Student: How does a binder grip a site where acidic side chains surround greasy patches and exposed backbone? The target is a DUF2283 domain-containing protein from the Asgard group, possibly just one domain, and the binder is a nanobody.

Target: MNISYDRVADALYIKFSNENIAESDEISDGIILDYNKDGKIIGIEILNYSKRNIDLNKLIMLHEEEIVAEVAVCR

Starting nanobody: QVQLVESGGGLVQAGDSLRLACAASGITFSIYNMGWFRQAPGKEREYIARIGFNGKPTYYADSVKGRYTISRDNAKNTAYLQMNSLKPEDTANYYCAAATILYLPPDEEGYAYWGQGTQVTVSS

The predicted pose of the binder on its target:
Amino acid sequence: MNISYDRVADALYIKFSNENIAESDEISDGIILDYNKDGKIIGIEILNYSKRNIDLNKLIMLHEEEIVAEVAVCR
Amino acid sequence: QVQLVESGGGLVQAGDSLRLACAASGITFSIYNMGWFRQAPGKEREYIARIGFNGKPTYYADSVKGRYTISRDNAKNTAYLQMNSLKPEDTANYYCAAATILYLPPDEEGYAYWGQGTQVTVSS
Repeated sequence: MNISYDRVADALYIKFSNENIAESDEISDGIILDYNKDGKIIGIEILNYSKRNIDLNKLIMLHEEEIVAEVAVCR
Repeated sequence: QVQLVESGGGLVQAGDSLRLACAASGITFSIYNMGWFRQAPGKEREYIARIGFNGKPTYYADSVKGRYTISRDNAKNTAYLQMNSLKPEDTANYYCAAATILYLPPDEEGYAYWGQGTQVTVSS
């Protein structure tokens, strides 16, 4: 798992895999799930990250399934 | 134990509507993507609709687009398929399927859990 932050775009990216994105699904405003060609999740994009109340310390302690679930219900 | 149970099938006439329901238990329904499939006698199973865990439809087959509406009610752990303007060609067993939000399945192979089906028969 690799987490990166783009200060210019104010975007956090959580990468689970280096595979190419085949489909992206914006599940809520500025939260995007990225999937490979087989439909498996490979990353999460979080726009306007600085405006959100997301606890990175909590996320880095979780497994992939738990991270996706946590982000999916957080706004 | 995970269970998906379809209901609402039956015999109807061409032009009628039916609403199928898929009741889920044994999963945290609110974090599952849901799909509907159908299989007519002698044919391969057809992927007809997918709805995201957030209630957003993400796929309809061209054969049903404009006539079918997929929806869900997370408080009732139930997915729905509203089928309007039914044709004899829509006669099939209808199956619901579930995949965790780790998957947005492009085909049937991405779904981990399946119902046993409900028969829809459309007479002319």

Tutor: It needs to match charge, shape and hydrogen bonding together. All structures and binding effects here are computed predictions, not measurements. Numbering runs sequentially along each chain. Each candidate carries swaps in the binder and is compared with the best design so far, the reference.

Student: Binder Asn54, in CDR2, hydrogen-bonds to the backbone of target Ile27. Leu102, in CDR3, pairs backbones with target Ile41 and packs against it, Glu65 and Val68. Does N54S/L102V make the binder stickier?

Tutor: Yes, much stickier in the prediction, so this becomes the reference. Ser54 rests against Ile27, Val102 keeps leucine's contacts, and binder Phe53 gains target Leu33 and Arg75. Smaller side chains may let the loops settle closer, though neither swap is tested alone.

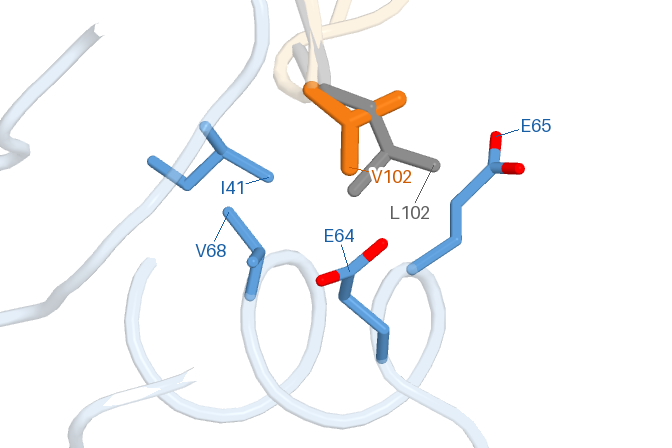
L102V beside target Ile41, Glu65 and Val68, with the old side chain gray, the new one orange and target residues blue. Throughout, dashed lines are the polar contacts of just the one model drawn; the text counts only contacts that most of the models share.

Student: Binder Phe53 now touches target Ile27, Leu33, Ala72 and Arg75, and Ser54 touches Ile27. How does F53L/S54L compare?

Tutor: It is predicted to bind more weakly. Leu54 adds target Ser28, but Leu53 misses Leu33 and Ala72. Leucine may be too small to span the ring's patch.

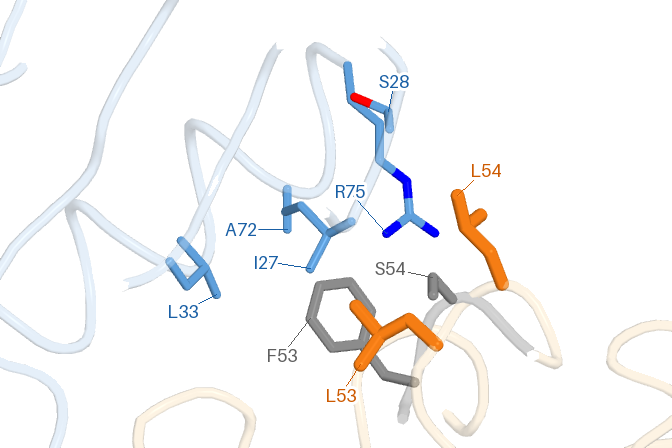
F53L/S54L with target Ile27, Ser28, Leu33 and Ala72.

Student: Binder Leu104 packs against target Glu23 and Tyr35 and pairs backbones with Gly39. Where does F53L/L104V stand?

Tutor: Far behind the reference in predicted binding. Leu53 again misses Leu33 and Ala72, Val104 loses Glu23, and binder Arg50 loses its salt bridge to Glu23. Shortening both side chains probably loosens the fit, despite new CDR1 contacts.

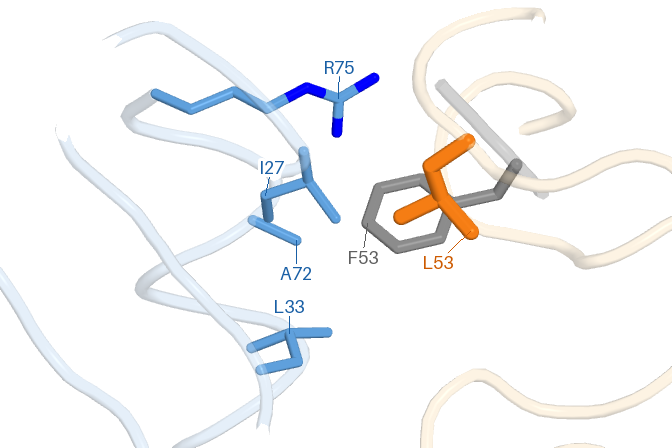
F53L with target Ile27, Leu33, Ala72 and Arg75.

Student: Binder Pro106 touches target Asp38, while Asp107 has no steady partner. Changing both and restoring the original 54 and 102 gives S54N/V102L/P106R/D107S. Does binding rise, fall or hold?

Tutor: Predicted binding falls sharply, with no reliable bound arrangement. Undoing the earlier gain or losing proline's rigidity could contribute.

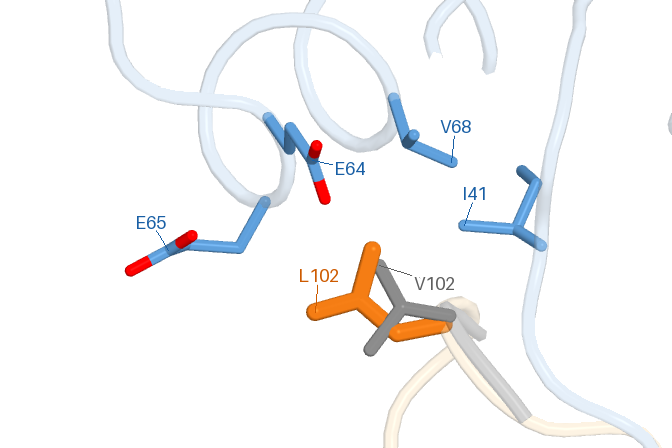
V102L near target Ile41, Glu65 and Val68.

Student: Binder Thr100 grazes target Glu65, Ile101 has a backbone hydrogen bond to Tyr35 and touches Val68 and Ala69, and Tyr103 lies against Lys40. Is binding preserved in F53R/T100L/I101V/Y103L?

Tutor: No, it is expected to drop greatly, and no convincing complex emerges. Removing two aromatic rings and placing a charge on a greasy patch are plausible causes.

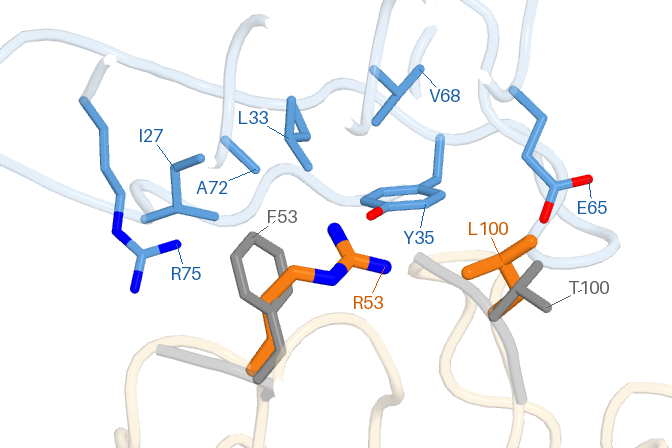
F53R/T100L overlaid on the reference pose, near target Ile27, Leu33 and Glu65.

Student: Binder Ile31, in CDR1, makes no steady contact. Does I31T make it stickier?

Tutor: Yes, the prediction is stickier, and this is the new reference. Thr31 has no steady partner either, while Phe53 loses target Arg75 and Ile101 loses Ala69 and its bond to Tyr35. The contacts don't explain the gain.

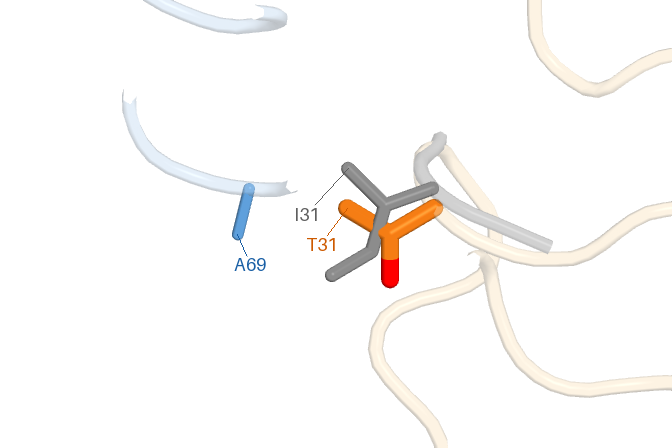
I31T near target Ala69.

Student: Binder Lys56 forms a salt bridge with target Asp25 and a hydrogen bond to the Glu26 backbone. How does K56R bind?

Tutor: About as the reference does, by prediction, so lysine stays. Arg56 only brushes those residues. Keeping a positive charge near the acids may be enough.

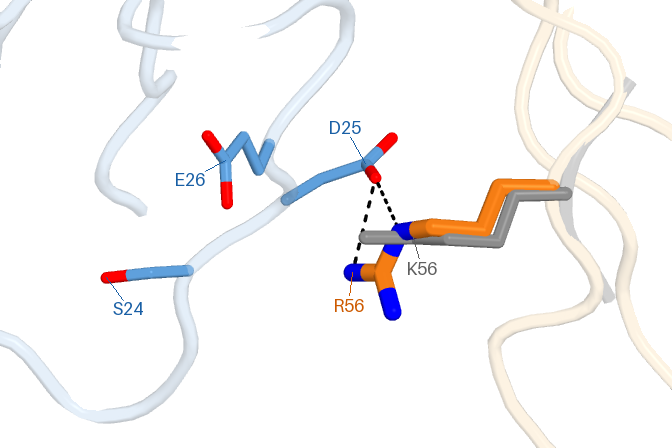
K56R beside target Asp25 and Glu26.

Student: Binder Ile101 now touches only target Val68, while Phe53 covers Ile27, Leu33 and Ala72. Where does F53L/S54V/K56R/I101P land?

Tutor: Behind the reference in modelled binding. Val54 keeps Ile27, Arg56 bridges to Asp25, and Pro101 touches Val68 and bonds through its backbone to Tyr35. Leu53 once more misses Leu33 and Ala72, a recurring suspect.

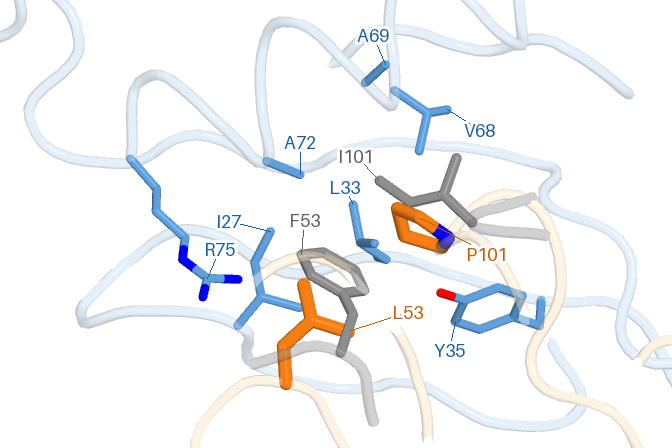
F53L/I101P with target Ile27, Leu33, Tyr35 and Val68.

Student: With binder Ser54 on target Ile27 and Thr100 skimming Glu65, how would you classify the effect of S54N/T100N?

Tutor: Predicted binding decreases. Both asparagines make hydrogen bonds, to the Ile27 backbone and Glu65, but binder Phe53 loses Leu33, Val102 loses Val68 and Leu104 loses Glu23. The new bonds apparently don't repay the lost packing.

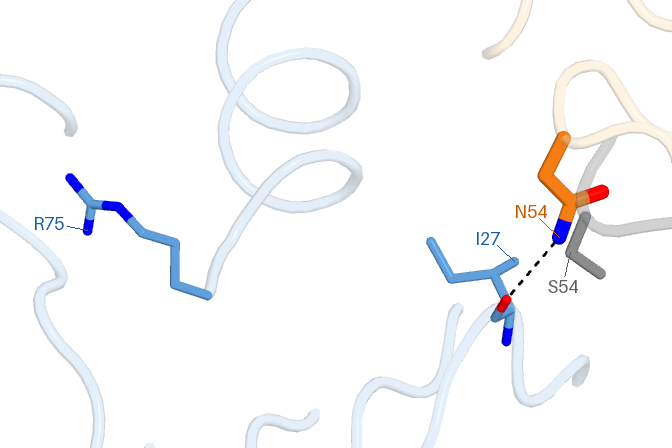
S54N near target Ile27 and Arg75.

Student: Binder Gly52 lies just within reach of target Asp25. Does binding survive G52K/I101L/L104F/P106N, which also alters the residues on Val68, Tyr35 and Asp38?

Tutor: No, the prediction is far weaker, without a dependable pose. Extra bulk at 52 or 104 may not fit, but four swaps obscure the cause.

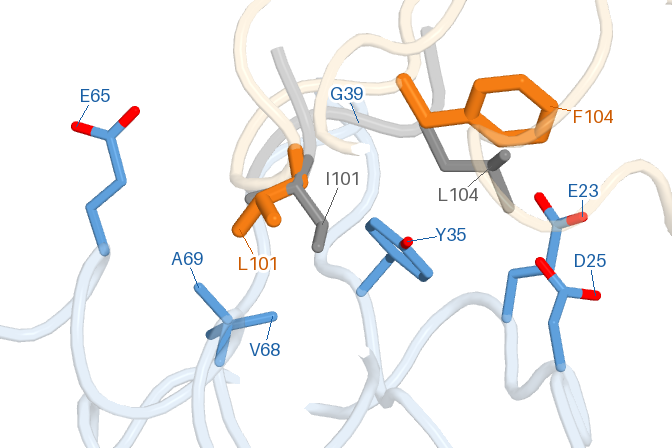
I101L/L104F with target Glu23, Tyr35 and Val68.

Student: Binder Thr58 grazes target Glu23 and Asp25. Is F53S/T58S/I101P/Y103W stickier, given that it also changes the contacts with Ile27, Val68 and Lys40?

Tutor: No, it is modelled as far less sticky, and it docks differently. Ser53 hydrogen-bonds to target Asp34 and Glu45, while Pro101 and Trp103 meet the target's N-terminus. Losing the Phe53 ring may remove an anchor for the original pose.

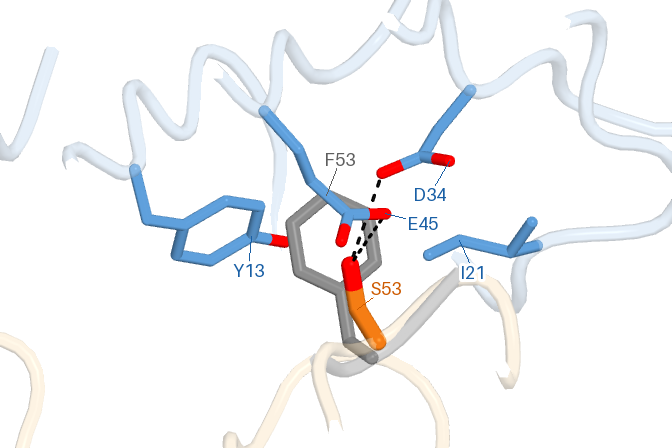
F53S with target Tyr13, Asp34 and Glu45, the reference binder overlaid on the candidate's pose.

Student: Binder Ile101 sits against target Val68. How does I101F alone compare?

Tutor: It is predicted to bind far more weakly, with no trustworthy placement. The ring may not fit against the target helix with the loop as it stands.

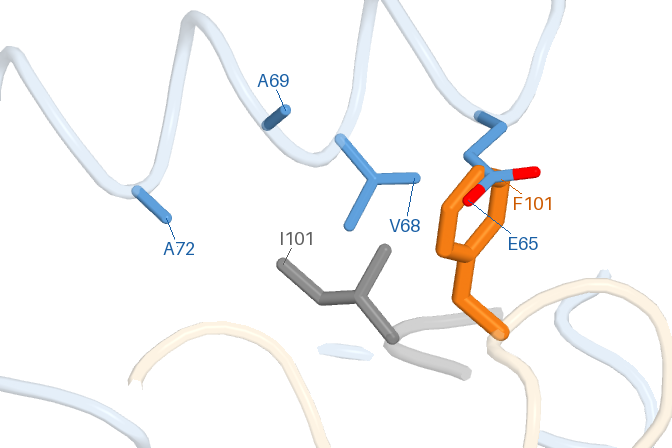
I101F overlaid on the reference pose, near target Val68, Ala69 and Ala72.

Student: Binder Tyr103 leans on target Lys40. Where does Y103F stand?

Tutor: Behind the reference, as computed. Phe103 still touches Lys40, and Ile101 regains its bond to Tyr35. The hydroxyl seems useful, perhaps suiting these polar surroundings, though no lost contact shows why.

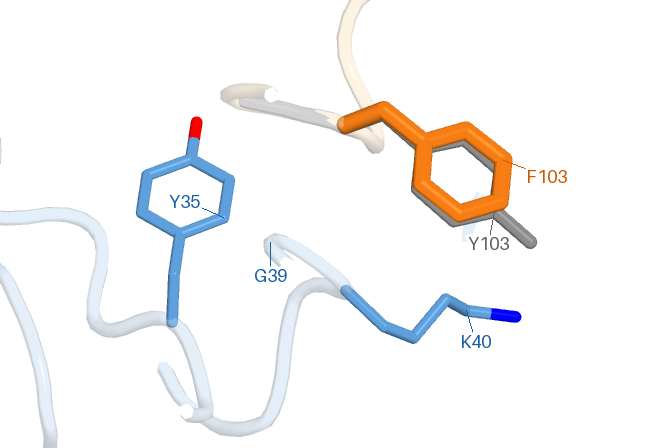
Y103F with target Tyr35, Gly39 and Lys40.

Student: Binder Leu104 still covers target Glu23 and Tyr35 and bonds to Gly39. What is the effect of L104G?

Tutor: A large predicted decrease, with no well-defined complex. Glycine removes the side-chain packing and probably loosens the backbone that pairs with Gly39.

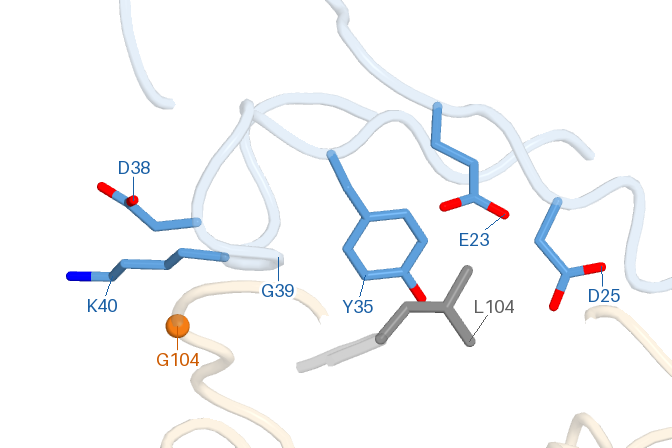
L104G overlaid on the reference pose, near target Glu23, Tyr35 and Gly39.

Student: Binder Ala99 has no steady contact, whereas Phe53, Tyr103 and Pro106 meet the target's Ile27 patch, Lys40 and Asp38. Is binding preserved in F53R/A99S/Y103S/P106R?

Tutor: No, it is heavily reduced in the model, and the pose is uncertain. Added positive charge apparently cannot replace those three rings, even on an acidic target.

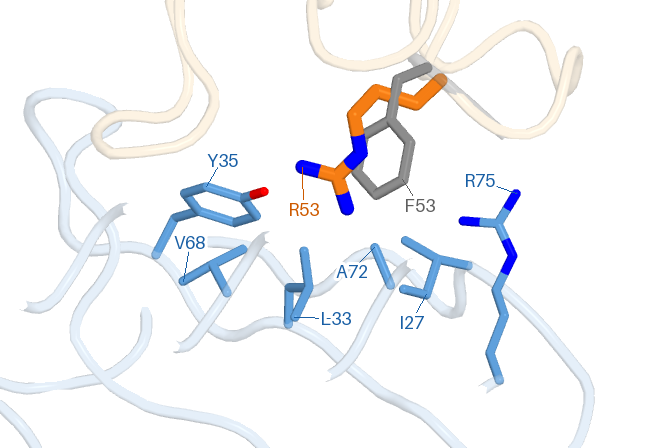
F53R overlaid on the reference pose, near target Ile27, Leu33 and Ala72.

Student: Binder Lys56 pairs with target Asp25, Thr100 skims Glu65, Ile101 touches Val68, and Val102 holds Ile41, Glu65 and Val68. Does K56R/T100D/I101F/V102L make it stickier?

Tutor: Yes, it is predicted to be stickier and becomes the reference. Phe101 packs against target Val68, Ala69 and Val73, with a backbone bond to Tyr35. Binder Thr31 and Phe53 also reach Val73, though Phe53 leaves Ala72. Arg56 keeps the salt bridge, Leu102 keeps valine's contacts, and Asp100 has no steady partner. Since I101F alone fares badly, the accompanying swaps may help the loop seat the ring.

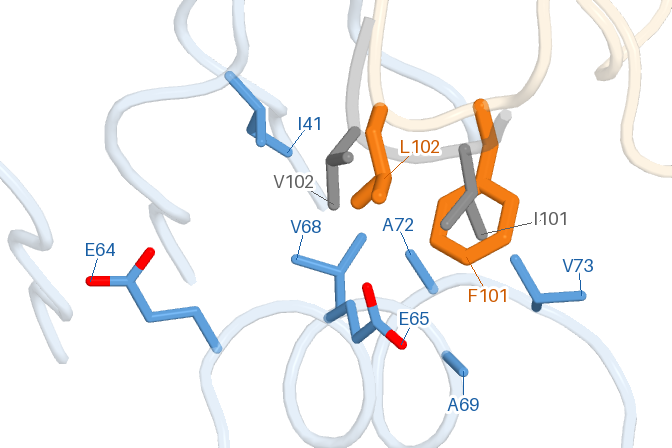
V102L/I101F with target Ile41, Val68, Ala69 and Val73.

Student: Binder Ser54, Tyr103, Leu104 and Pro106 touch target Ile27, Lys40, Tyr35 and Asp38 respectively. How does S54R/Y103S/L104V/P106I compare?

Tutor: Its expected binding is much weaker, with no credible docking. Trimming 103 and 104 probably strips useful packing, although the other swaps may share the blame.

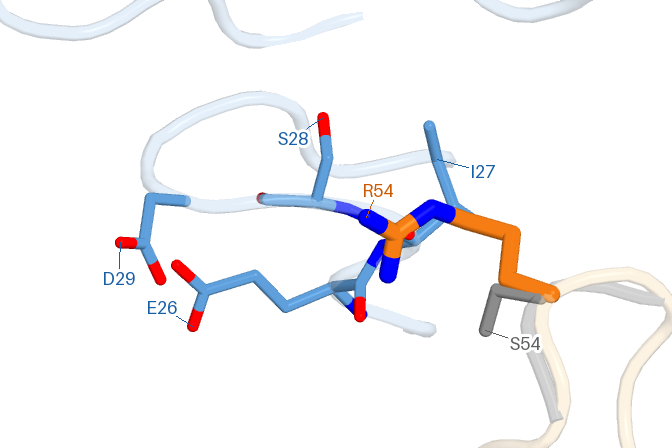
S54R overlaid on the reference pose, near target Glu26, Ile27 and Asp29.

Student: Binder Thr31 and Phe101 share target Val73, with Ser54 still on Ile27 and Tyr103 on Lys40. Where does T31V/S54I/F101L/Y103M stand?

Tutor: Far behind in predicted binding, and no pose is secure. The replacements are all greasy, but may lack the shapes this surface needs.

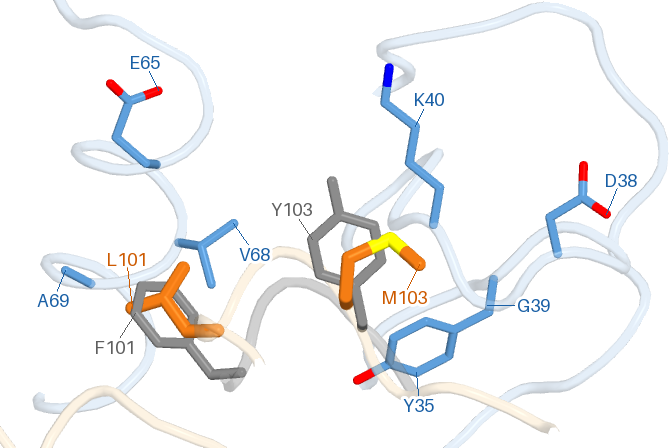
F101L/Y103M with target Tyr35, Lys40, Val68 and Ala69.

Student: Which design is best overall?

Tutor: The one carrying I31T/N54S/K56R/T100D/I101F relative to the start, with Leu102 restored. It is predicted to bind far better than the starting nanobody, through a confidently modelled interface.

Final nanobody: QVQLVESGGGLVQAGDSLRLACAASGITFSTYNMGWFRQAPGKEREYIARIGFSGRPTYYADSVKGRYTISRDNAKNTAYLQMNSLKPEDTANYYCAAADFLYLPPDEEGYAYWGQGTQVTVSS

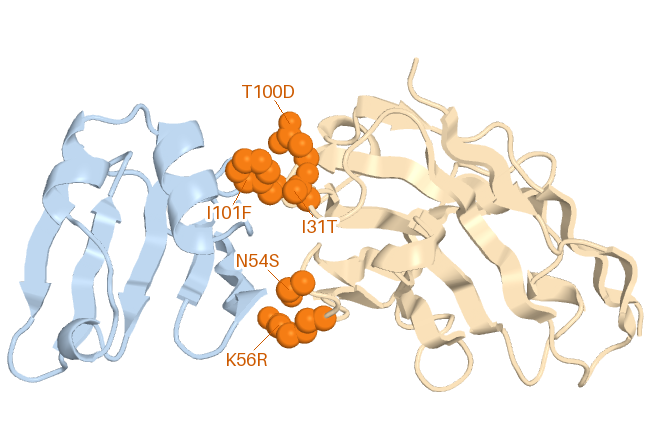
The final complex, with the target pale blue, the binder pale orange and side chains differing from the start as orange spheres.

Student: So what does this target want from a binder?

Tutor: The predictions favor a CDR3 that bonds through its backbone to target Tyr35, Ile41 and Gly39, supported by well-fitted side chains. That means valine or leucine at binder 102, tyrosine at 103 against Lys40, leucine at 104 against Glu23 and Tyr35, and probably proline at 106. Phenylalanine at 101 covers Val68, Ala69 and Val73, but is favored only alongside its companion swaps.

In CDR2, they favor Phe53 over target Ile27 and Leu33, a small Ser54 beside it, and positive residues at 50 and 56 facing Glu23 and Asp25. In CDR1, threonine is preferred to isoleucine at 31.

They argue against shrinking 104, dropping the Tyr103 hydroxyl, or trading packing for extra charges or hydrogen bonds. Every candidate replacing Phe53 or Pro106 also falls behind in the predictions, though always with other swaps present.